# An antibody Fv against a GNAT family acetyltransferase

A tryptophan, followed by two lysines, marks the C-terminal tail of the target, a GNAT family acetyltransferase from Bacillota. The site runs from this tail across a helix and several strands that mix charged and hydrophobic side chains.

Target sequence: MEFKEETSRIVLLDEGKEIGEITWSTDGGDGLIVEHTGVDGTYRGQGLAGKLVAEVVAYARRNDKKIIPVCSYAKKEFERTPDYEDVWKK

Starting design: VH: QVQLQQWGAGLLKPSETLSLTCAVYGGSKFRHDVSWIRQPPGKGLEWIGEIDDDGNTDYNPSLKSRVTMSVDTSKNQFSLKVSSVTAADTAVYFCARGEDRARHMAVWGKGTTVTVSS VL: QSVLTQPPSASGTPGQRVSISCSGSSSNLENYLVWWYQQLPGTAPKLLIFYNNKRPSGVPDRFSGSKSGTSASLAISGLRSEDEADYYCAARSYSGLDMVFGTGTKVTVL

The two are predicted to dock like this:
């Protein structure tokens, strides 16, 4: 499985097939509004949504951005993951 | 696209419990929150709260002590209960769901009128 | 209970631009995400703008949203008779759990 960075999203690929994504918009400043985290239903139960959140966190760190987790999955991940505090825009 | 159907009891006496259901049909395959909003006659909108598919809830702090939301994921049905109603709870009650790019309150049900007698 | 203040009414003639403000009573909207809704008489609200300035598919581009550090604004350009409705902002702070609606604005087309 492979992650691919695209404009305003990161895609999860399984042998070239798109099976998941995390998308964002900008707040006009340093904020990434994480609006959607999704994984194909046949791939659920493997922790892949959590890995997508980790990828957008890594992206934010590389680009000196912060994250506004609007998507409920991403919000719960931020609430339960102390390591994400440095990129959480409150 | 996503469609919302609402039902529940419309006429209540003071101190009863308001109970409404919202069924979600279609829509994107990814999860979105379902919200409940009310509008008293001739007044503005008041957010009651929201719930996700896992049953996690966030409630309006001013209503939190009287509000319970739940979800039956097997039927894709979302429920609202408001306990100890008074005439001040008379309103049109809406459910609303996110859709694709908009996470919250993108598609709204038609509303259910609830009247609490005096 | 938190309140977002809007002017109670606004008006214009067909083709004009109408703007509606939305502001917090004691705080600015700097760290808030803002939504705008249109409500035609007797109907449920319809989403016009989300995340300050994004339009859902199917909403005409004559509706635009903006946010400065202290307030948000909805602009309706090329005003049409079908735009006569109530308009509501809503906002959620970046860290908040709840959504707050504005007081509403009745737009009249003259």
């Amino acid at each position: 499985m492979e992650f691919k960075e695209e404009t305003s999203r990161i895609v999860l690929l399984d042998e070239g097939k798109e099976i998941g994504e995390i998308t964002w918009s900008t707040d006009g400043g340093d904020g990434l509004i994480v609006e959607h985290t999704g994984v194909d239903g046949t791939y659920r139960g493997q922790g892949l949504a959590g890995k997508l959140v980790a990828e957008v966190v890594a992206y934010a760190r590389r680009n000196d951005k912060k994250i506004i987790p609007v998507c409920s999955y991403a919000k719960k991940e931020f609430e339960r993951t102390p390591d994400y505090e440095d990129v959480w825009k409150k | 696209q996503v469609q919302l159907q609402q039902w529940g009891a419309g006429l209540l006496k003071p101190s009863e419990t308001l109970s409404l259901t919202c069924a979600v049909y279609g829509g994107s395959k990814f999860r979105h929150d379902v919200s409940w909003i009310r509008q008293p006659p001739g007044k503005g909108l008041e957010w009651i709260g929201e719930i996700d598919d896992d049953g996690n809830t966030d409630y309006n702090p001013s209503l939190k002590s009287r509000v319970t939301m739940s979800v039956d994921t097997s039927k894709n049905q979302f429920s609202l209960k408001v306990s100890s109603v008074t005439a001040a709870d008379t309103a049109v009650y809406f459910c609303a769901r996110g859709e694709d790019r908009a996470r919250h309150m993108a598609v709204w049900g038609k509303g259910t009128t609830v009247t609490v007698s005096s | 209970q938190s309140v977002l203040t809007q002017p109670p009414s606004a008006s214009g003639t067909p083709g004009q631009r109408v703007s509606i403000s939305c502001s917090g009573s004691s705080s600015n909207l700097e760290n808030y995400l803002v939504w705008w809704y249109q409500q035609l008489p007797g109907t449920a609200p319809k989403l016009l703008i989300f995340y300050n300035n994004k339009r859902p598919s199917g909403v005409p581009d004559r509706f635009s949203g903006s946010k400065s550090g202290t307030s948000a604004s909805l602009a309706i350009s090329g005003l049409r008779s079908e735009d006569e409705a109530d308009y509501y902002c809503a906002a959620r702070s970046y860290s908040g759990l709840d959504m707050v609606f504005g007081t509403g604005t009745k737009v009249t087309v003259l």

All structures and outcomes here are model predictions, not experimental results. Numbering is sequential along each chain, without an antibody numbering scheme. Binder residues are marked heavy or light, and all others belong to the target. Each candidate is made from, and compared with, the current lead, which is initially the starting design.

## CDR-L3 and the target's tail

Problem: With light tyrosine 94 changed to proline in CDR-L3, does the binder hold the target as well as before?

Solution: No, it is predicted to hold on far less well. Light Tyr94 hydrogen-bonds to the target's Asp27 and rests against Ile68, Lys89 and Lys90. Proline removes the aromatic ring and hydroxyl and constrains the backbone. No reliable bound arrangement emerges, so the cause remains uncertain.

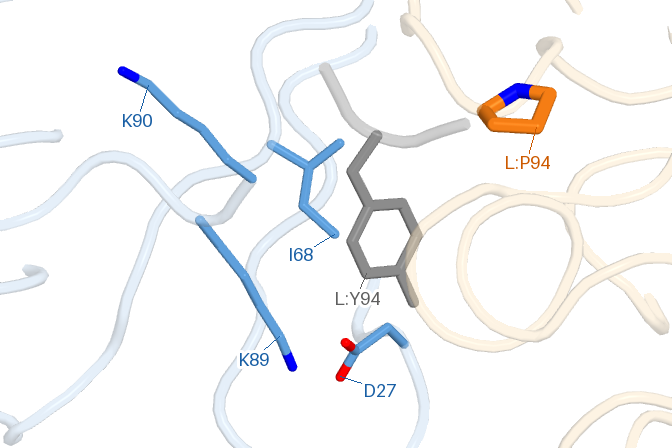
Light tyrosine 94 to proline, overlaid on the earlier pose, with the old side chain gray, the new one orange, and target Asp27, Ile68, Lys89 and Lys90 blue. Only one of the repeated predictions is pictured each time, with dashes for its possible hydrogen bonds; the text follows the consensus of the predictions, so the two can differ.

Problem: Would heavy arginine 103 to leucine in CDR-H3, together with light tyrosine 94 to serine, make a stronger or weaker binder?

Solution: Much weaker, by prediction. Heavy Arg103 lies against Val70 and Cys71 and hydrogen-bonds to Ser72. Leucine's side chain cannot form that bond, and serine cannot cover the surface tyrosine does. This candidate cannot be placed confidently either, and the two effects cannot be separated.

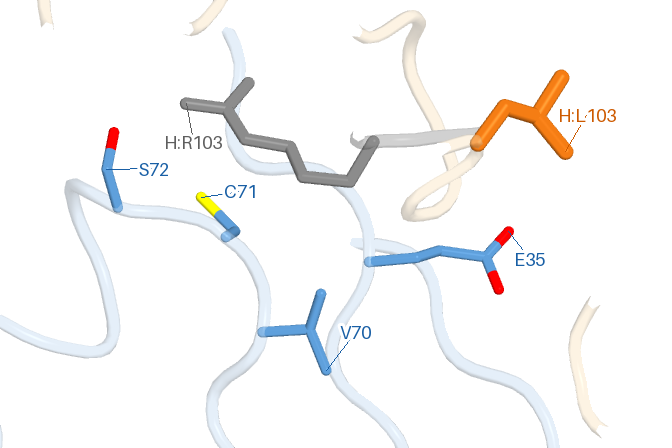
Heavy arginine 103 to leucine, overlaid on the earlier pose beside target Glu35, Val70, Cys71 and Ser72.

## The heavy loops and CDR-L3

Problem: Say we change heavy alanine 102 to lysine in CDR-H3. Gain, loss, or no real difference in binding?

Solution: A predicted gain, and this candidate becomes the current lead. Alanine has no consistent contact, whereas lysine just reaches Glu35 on a target strand. Light Tyr51 gains a hydrogen bond to Glu35 and light Asn31 meets Lys90, although heavy Phe30 leaves His36 and heavy Arg103 leaves Cys71. A positive charge near the glutamate plausibly helps.

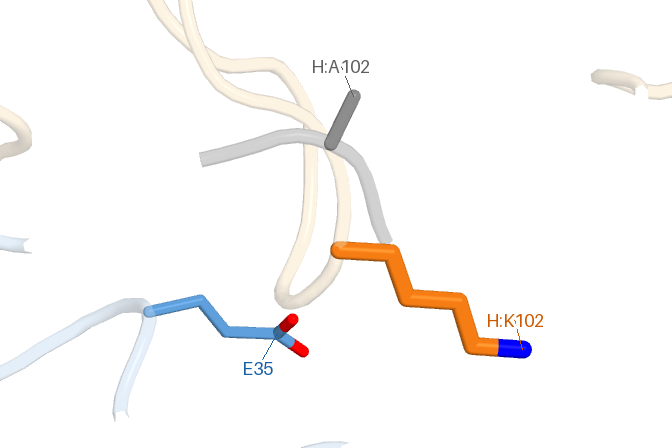
Heavy alanine 102 to lysine beside target Glu35, with the old binder overlaid on the new pose.

Problem: Would heavy aspartate 33 to leucine in CDR-H1 and heavy aspartate 53 to glutamate in CDR-H2 be worth keeping?

Solution: No, predicted binding declines sharply. In the current lead, heavy Asp33 hydrogen-bonds to the side chain and backbone of Ser72, while heavy Asp53 forms a salt bridge with Arg44. Neither replacement keeps a steady contact, even though glutamate preserves the charge. Short acidic side chains may fit best, but neither change is tested alone.

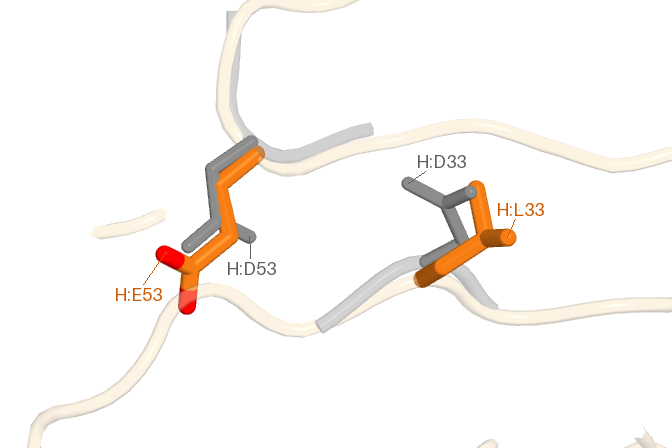
Heavy aspartate 33 to leucine and heavy aspartate 53 to glutamate, with the old binder overlaid on the new pose.

Problem: With heavy Lys102 now present, does light tyrosine 94 to proline bring stronger binding?

Solution: No, modelled binding weakens greatly. Tyrosine lies against Ile68, Lys89 and Lys90, whereas proline reaches only Lys90. It seems too compact to span the strand and the tail.

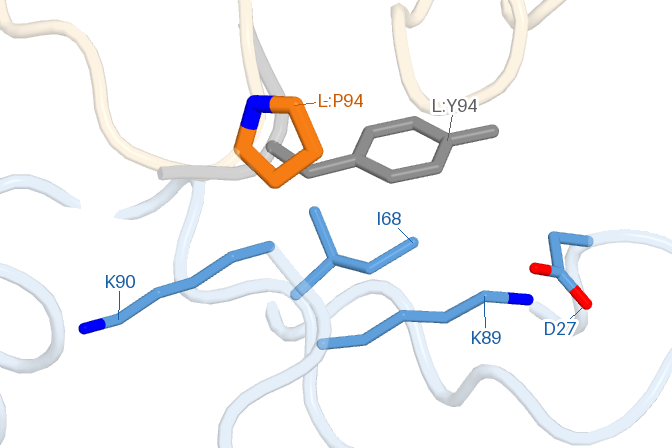
Light tyrosine 94 to proline near target Asp27, Ile68, Lys89 and Lys90.

Problem: Does a candidate with heavy lysine 29 to isoleucine in CDR-H1 and heavy lysine 102 to alanine hold on as well as the current lead?

Solution: No, it is expected to hold on less well. Heavy Lys29 hydrogen-bonds to the backbone of Glu18, while isoleucine only grazes Asp40. Heavy Ala102 still brushes Glu35, but light Tyr51 loses its hydrogen bond there. Undoing the earlier gain probably contributes, though each change's share is unknown.

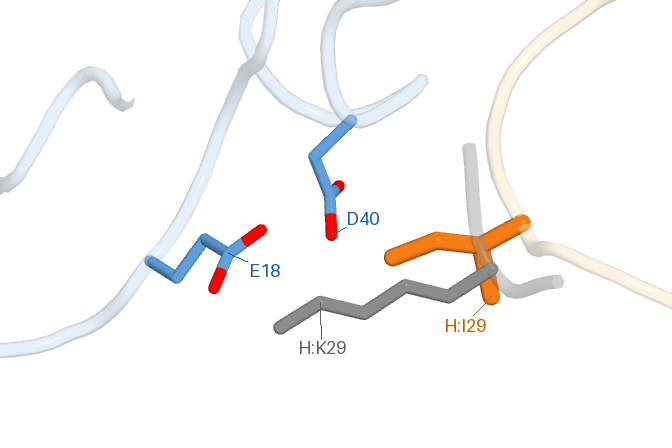
Heavy lysine 29 to isoleucine near target Glu18 and Asp40.

## The tail, CDR-H3 and CDR-H1

Problem: Would heavy arginine 103 to valine, with light serine 95 to arginine in CDR-L3, give a stronger or weaker binder?

Solution: Stronger, the prediction suggests, and both changes enter the current lead. Heavy Arg103 has no steady contact by this stage, and valine only skims Glu35. Light Ser95 merely brushes the tail, whereas arginine forms a salt bridge with Glu85, lies against Trp88 and hydrogen-bonds to the backbone of Trp88 and Lys89. Elsewhere, heavy Asp58 pairs with Lys76, while light Asn31 and light Tyr94 release Lys90. The contacts point toward the new arginine, but this pair of changes cannot settle the credit.

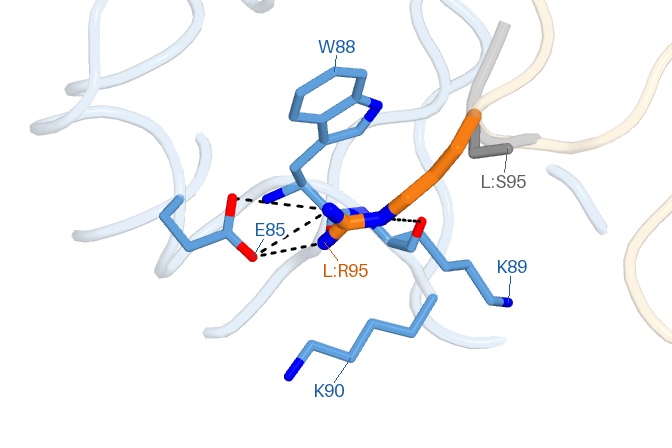
Light serine 95 to arginine beside target Glu85, Trp88, Lys89 and Lys90.

Problem: Suppose we change light arginine 95 to phenylalanine. Gain, loss, or no real difference?

Solution: A loss in computed binding. Phenylalanine rests against Trp88 and Lys90 but gives up the Glu85 salt bridge and the backbone hydrogen bonds. Heavy Asp58 also parts from Lys76. Bulk apparently cannot replace a charged hydrogen-bond donor here.

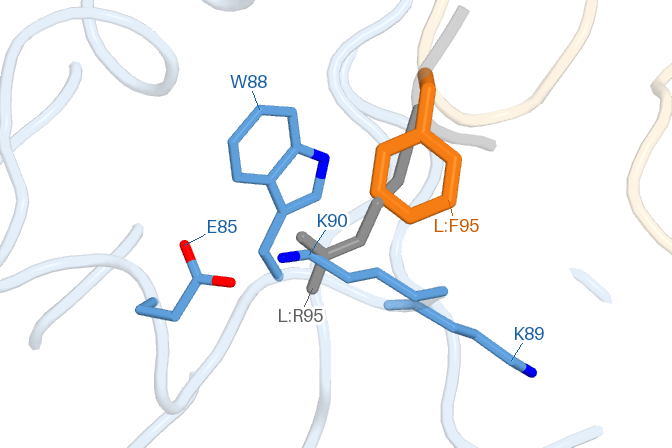
Light arginine 95 to phenylalanine beside target Glu85, Trp88, Lys89 and Lys90.

Problem: If heavy phenylalanine 30 to serine in CDR-H1 and light serine 93 to aspartate in CDR-L3 are adopted, are they worth keeping?

Solution: No, predicted binding falls steeply. Heavy Phe30 covers Glu18 through Glu21 and Gly38 through Asp40, while light Ser93 has no stable partner. Losing that broad ring could be costly, as could adding a charge beside light Tyr94. With both changes present and no dependable pose, neither explanation is established.

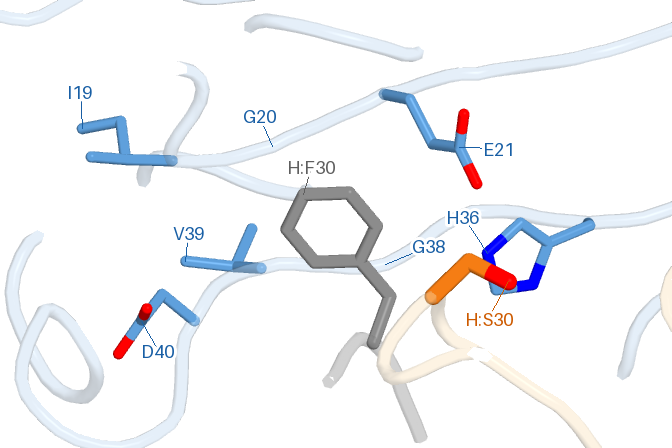
Heavy phenylalanine 30 to serine, overlaid on the earlier pose near target Ile19 through Glu21, His36, and Gly38 through Asp40.

## CDR-H3 and the target's strands

Problem: Does heavy histidine 104 to glycine in CDR-H3 bring stronger binding than the current lead has?

Solution: Yes, stronger binding is predicted, and this candidate becomes the current lead. Histidine touches Val70 and Cys71, while glycine makes no lasting contact. However, heavy Arg101 now meets His36, and heavy Lys102 hydrogen-bonds to Ser25 and settles against Glu35, although CDR-H1 loses contact with Glu18 and Ile19. Glycine's small size or flexibility may let its neighbors sit better.

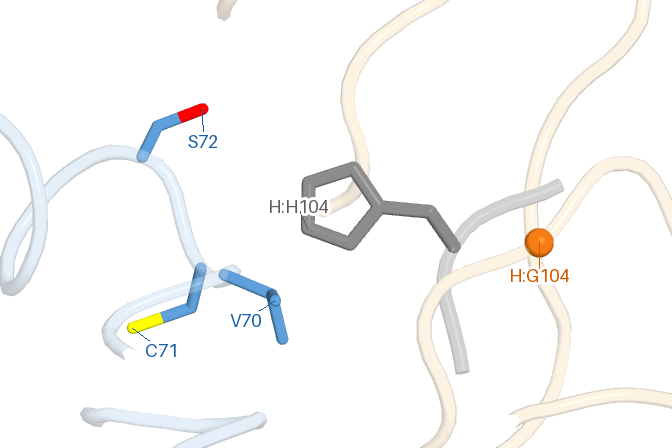
Heavy histidine 104 to glycine near target Val70, Cys71 and Ser72.

Problem: With heavy arginine 101 changed to asparagine in the same loop, does the binder hold on as well?

Solution: No, its modelled hold is weaker. Arginine forms a salt bridge with Glu21 and lies along Thr23 and His36, despite the nearby positive charge of target Arg9. Asparagine touches Glu35 instead, and heavy Lys102 loses its Ser25 hydrogen bond and Glu35 salt bridge. Arginine's reach and charge seem to position this part of the loop.

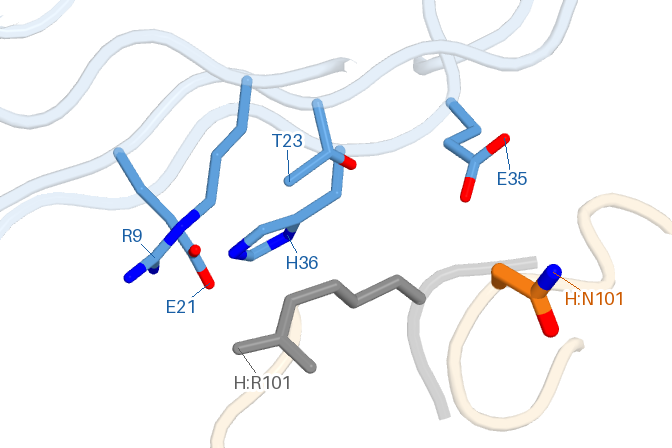
Heavy arginine 101 to asparagine among target Arg9, Glu21, Thr23, Glu35 and His36.

## Around target Ile68 and Val70

Problem: Would light tyrosine 94 to isoleucine make a stronger or weaker binder?

Solution: Far weaker, according to the prediction. In the current lead, tyrosine rests on Ile68 and Lys89, and its backbone hydrogen-bonds to Trp88. Isoleucine keeps that packing and adds Lys90, but the hydrogen bond disappears and light Leu33 leaves Ile68. Hydrophobic contact alone appears insufficient, even with CDR-H1 regaining some contacts.

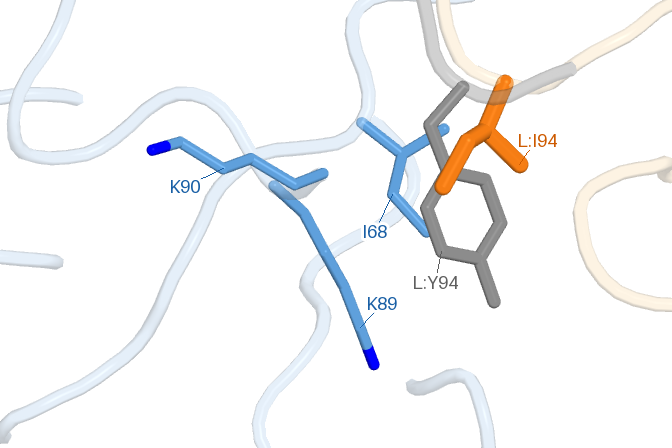
Light tyrosine 94 to isoleucine beside target Ile68, Lys89 and Lys90.

Problem: Say we change light tyrosine 94 to valine instead. Gain, loss, or no real difference?

Solution: A large predicted loss. Valine retains only the Ile68 contact, although light Arg95 now leans on Lys89. Every replacement tried here lacks an aromatic ring and tyrosine's reach, suggesting that its shape helps seat the loop against the tail.

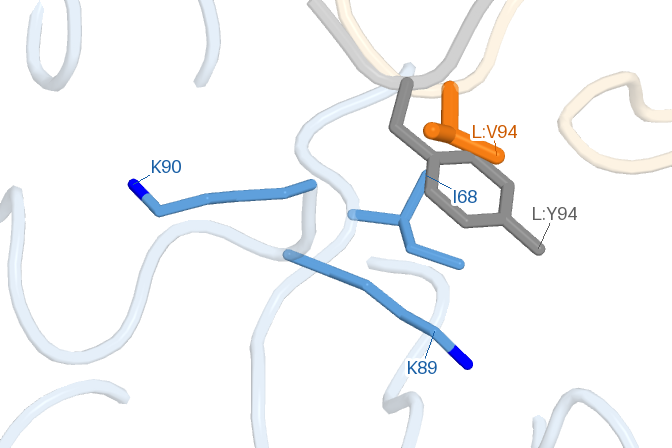
Light tyrosine 94 to valine beside target Ile68, Lys89 and Lys90.

Problem: Would heavy valine 103 to arginine, restoring the starting residue, be worth keeping?

Solution: Not especially; computed binding barely moves, and valine stays. Both side chains lie against Glu35 and Val70, and arginine also reaches Cys71. Their equivalence here suggests that light Arg95 supplies most of the earlier paired gain.

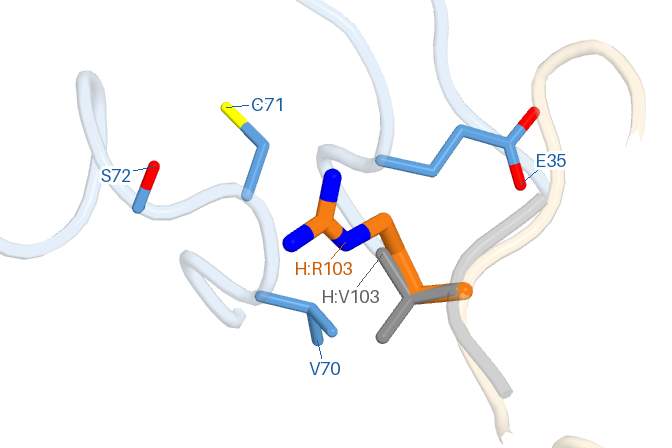
Heavy valine 103 to arginine near target Glu35, Val70, Cys71 and Ser72.

Problem: Does light asparagine 31 to methionine in CDR-L1 strengthen binding?

Solution: No, predicted binding weakens greatly. Asparagine only grazes Lys90 and methionine has no steady partner, so direct contacts explain little. However, light Leu33 and light Tyr94 both leave Ile68, and the latter loses its backbone hydrogen bond to Trp88. Asparagine may support the arrangement of the light loops.

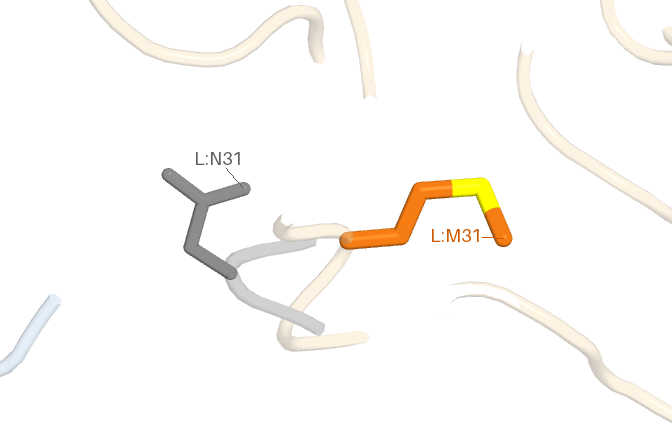
Light asparagine 31 to methionine, with the old binder overlaid on the new pose.

Problem: With heavy valine 103 changed to tryptophan, does the binder hold on as well as before?

Solution: Yes, about as well by prediction, so the current lead stays. Tryptophan keeps the Glu35 and Val70 contacts, adds Cys71 and hydrogen-bonds to the Val70 backbone. Heavy Asp33 and heavy Glu50 gain hydrogen bonds to Ser72, while heavy Lys102 loses its packing against Glu35. The additions bring no clear net benefit.

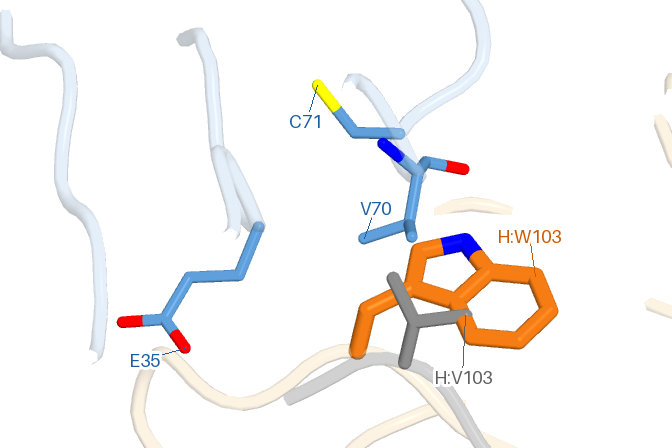
Heavy valine 103 to tryptophan near target Glu35, Val70 and Cys71.

Problem: Would heavy valine 103 to methionine give a stronger or weaker binder?

Solution: Weaker, it seems from the prediction. Methionine also adds Cys71 to valine's contacts, but heavy Arg101 leaves His36, and heavy Lys102 loses its Ser25 hydrogen bond and Glu35 packing. Since arginine and tryptophan are tolerated, disturbance of these neighbors is a likelier cause than size.

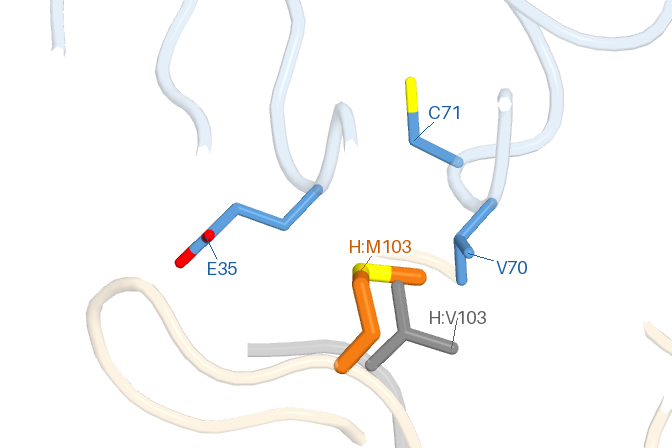
Heavy valine 103 to methionine near target Glu35, Val70 and Cys71.

## The whole interface

The best design carries heavy alanine 102 to lysine, heavy arginine 103 to valine, heavy histidine 104 to glycine and light serine 95 to arginine. It is predicted to bind far better than the starting design, with a confidently modelled interface.

Final design: VH: QVQLQQWGAGLLKPSETLSLTCAVYGGSKFRHDVSWIRQPPGKGLEWIGEIDDDGNTDYNPSLKSRVTMSVDTSKNQFSLKVSSVTAADTAVYFCARGEDRKVGMAVWGKGTTVTVSS VL: QSVLTQPPSASGTPGQRVSISCSGSSSNLENYLVWWYQQLPGTAPKLLIFYNNKRPSGVPDRFSGSKSGTSASLAISGLRSEDEADYYCAARSYRGLDMVFGTGTKVTVL

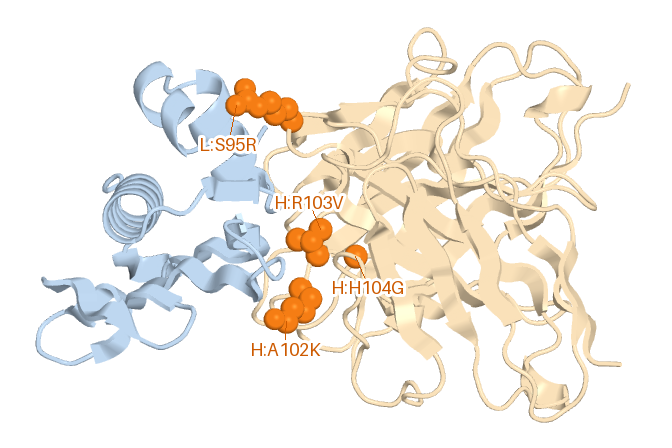
The final complex, with the target pale blue, the binder pale orange, and side chains that differ from the start as orange spheres.

At the target's tail, the predictions favor aromatic light Tyr94 against Ile68 and Lys89, beside positively charged light Arg95 reaching Glu85 and the tail's backbone. Along the strands they favor long positive side chains, with heavy Arg101 at Glu21 and heavy Lys102 at Glu35 and Ser25. Heavy position 103 accepts valine, arginine or tryptophan, and heavy position 104 does better with glycine than histidine. Light Leu33 and light Tyr51 cover Ile33, though no candidate tests them.

The predictions argue against smaller nonaromatic residues at light 94, phenylalanine at light 95, asparagine at heavy 101, and methionine at light 31 or heavy 103. More tentatively, because the evidence comes from paired changes, they favor keeping the ring of heavy Phe30 and the short acidic side chains of heavy Asp33 and heavy Asp53.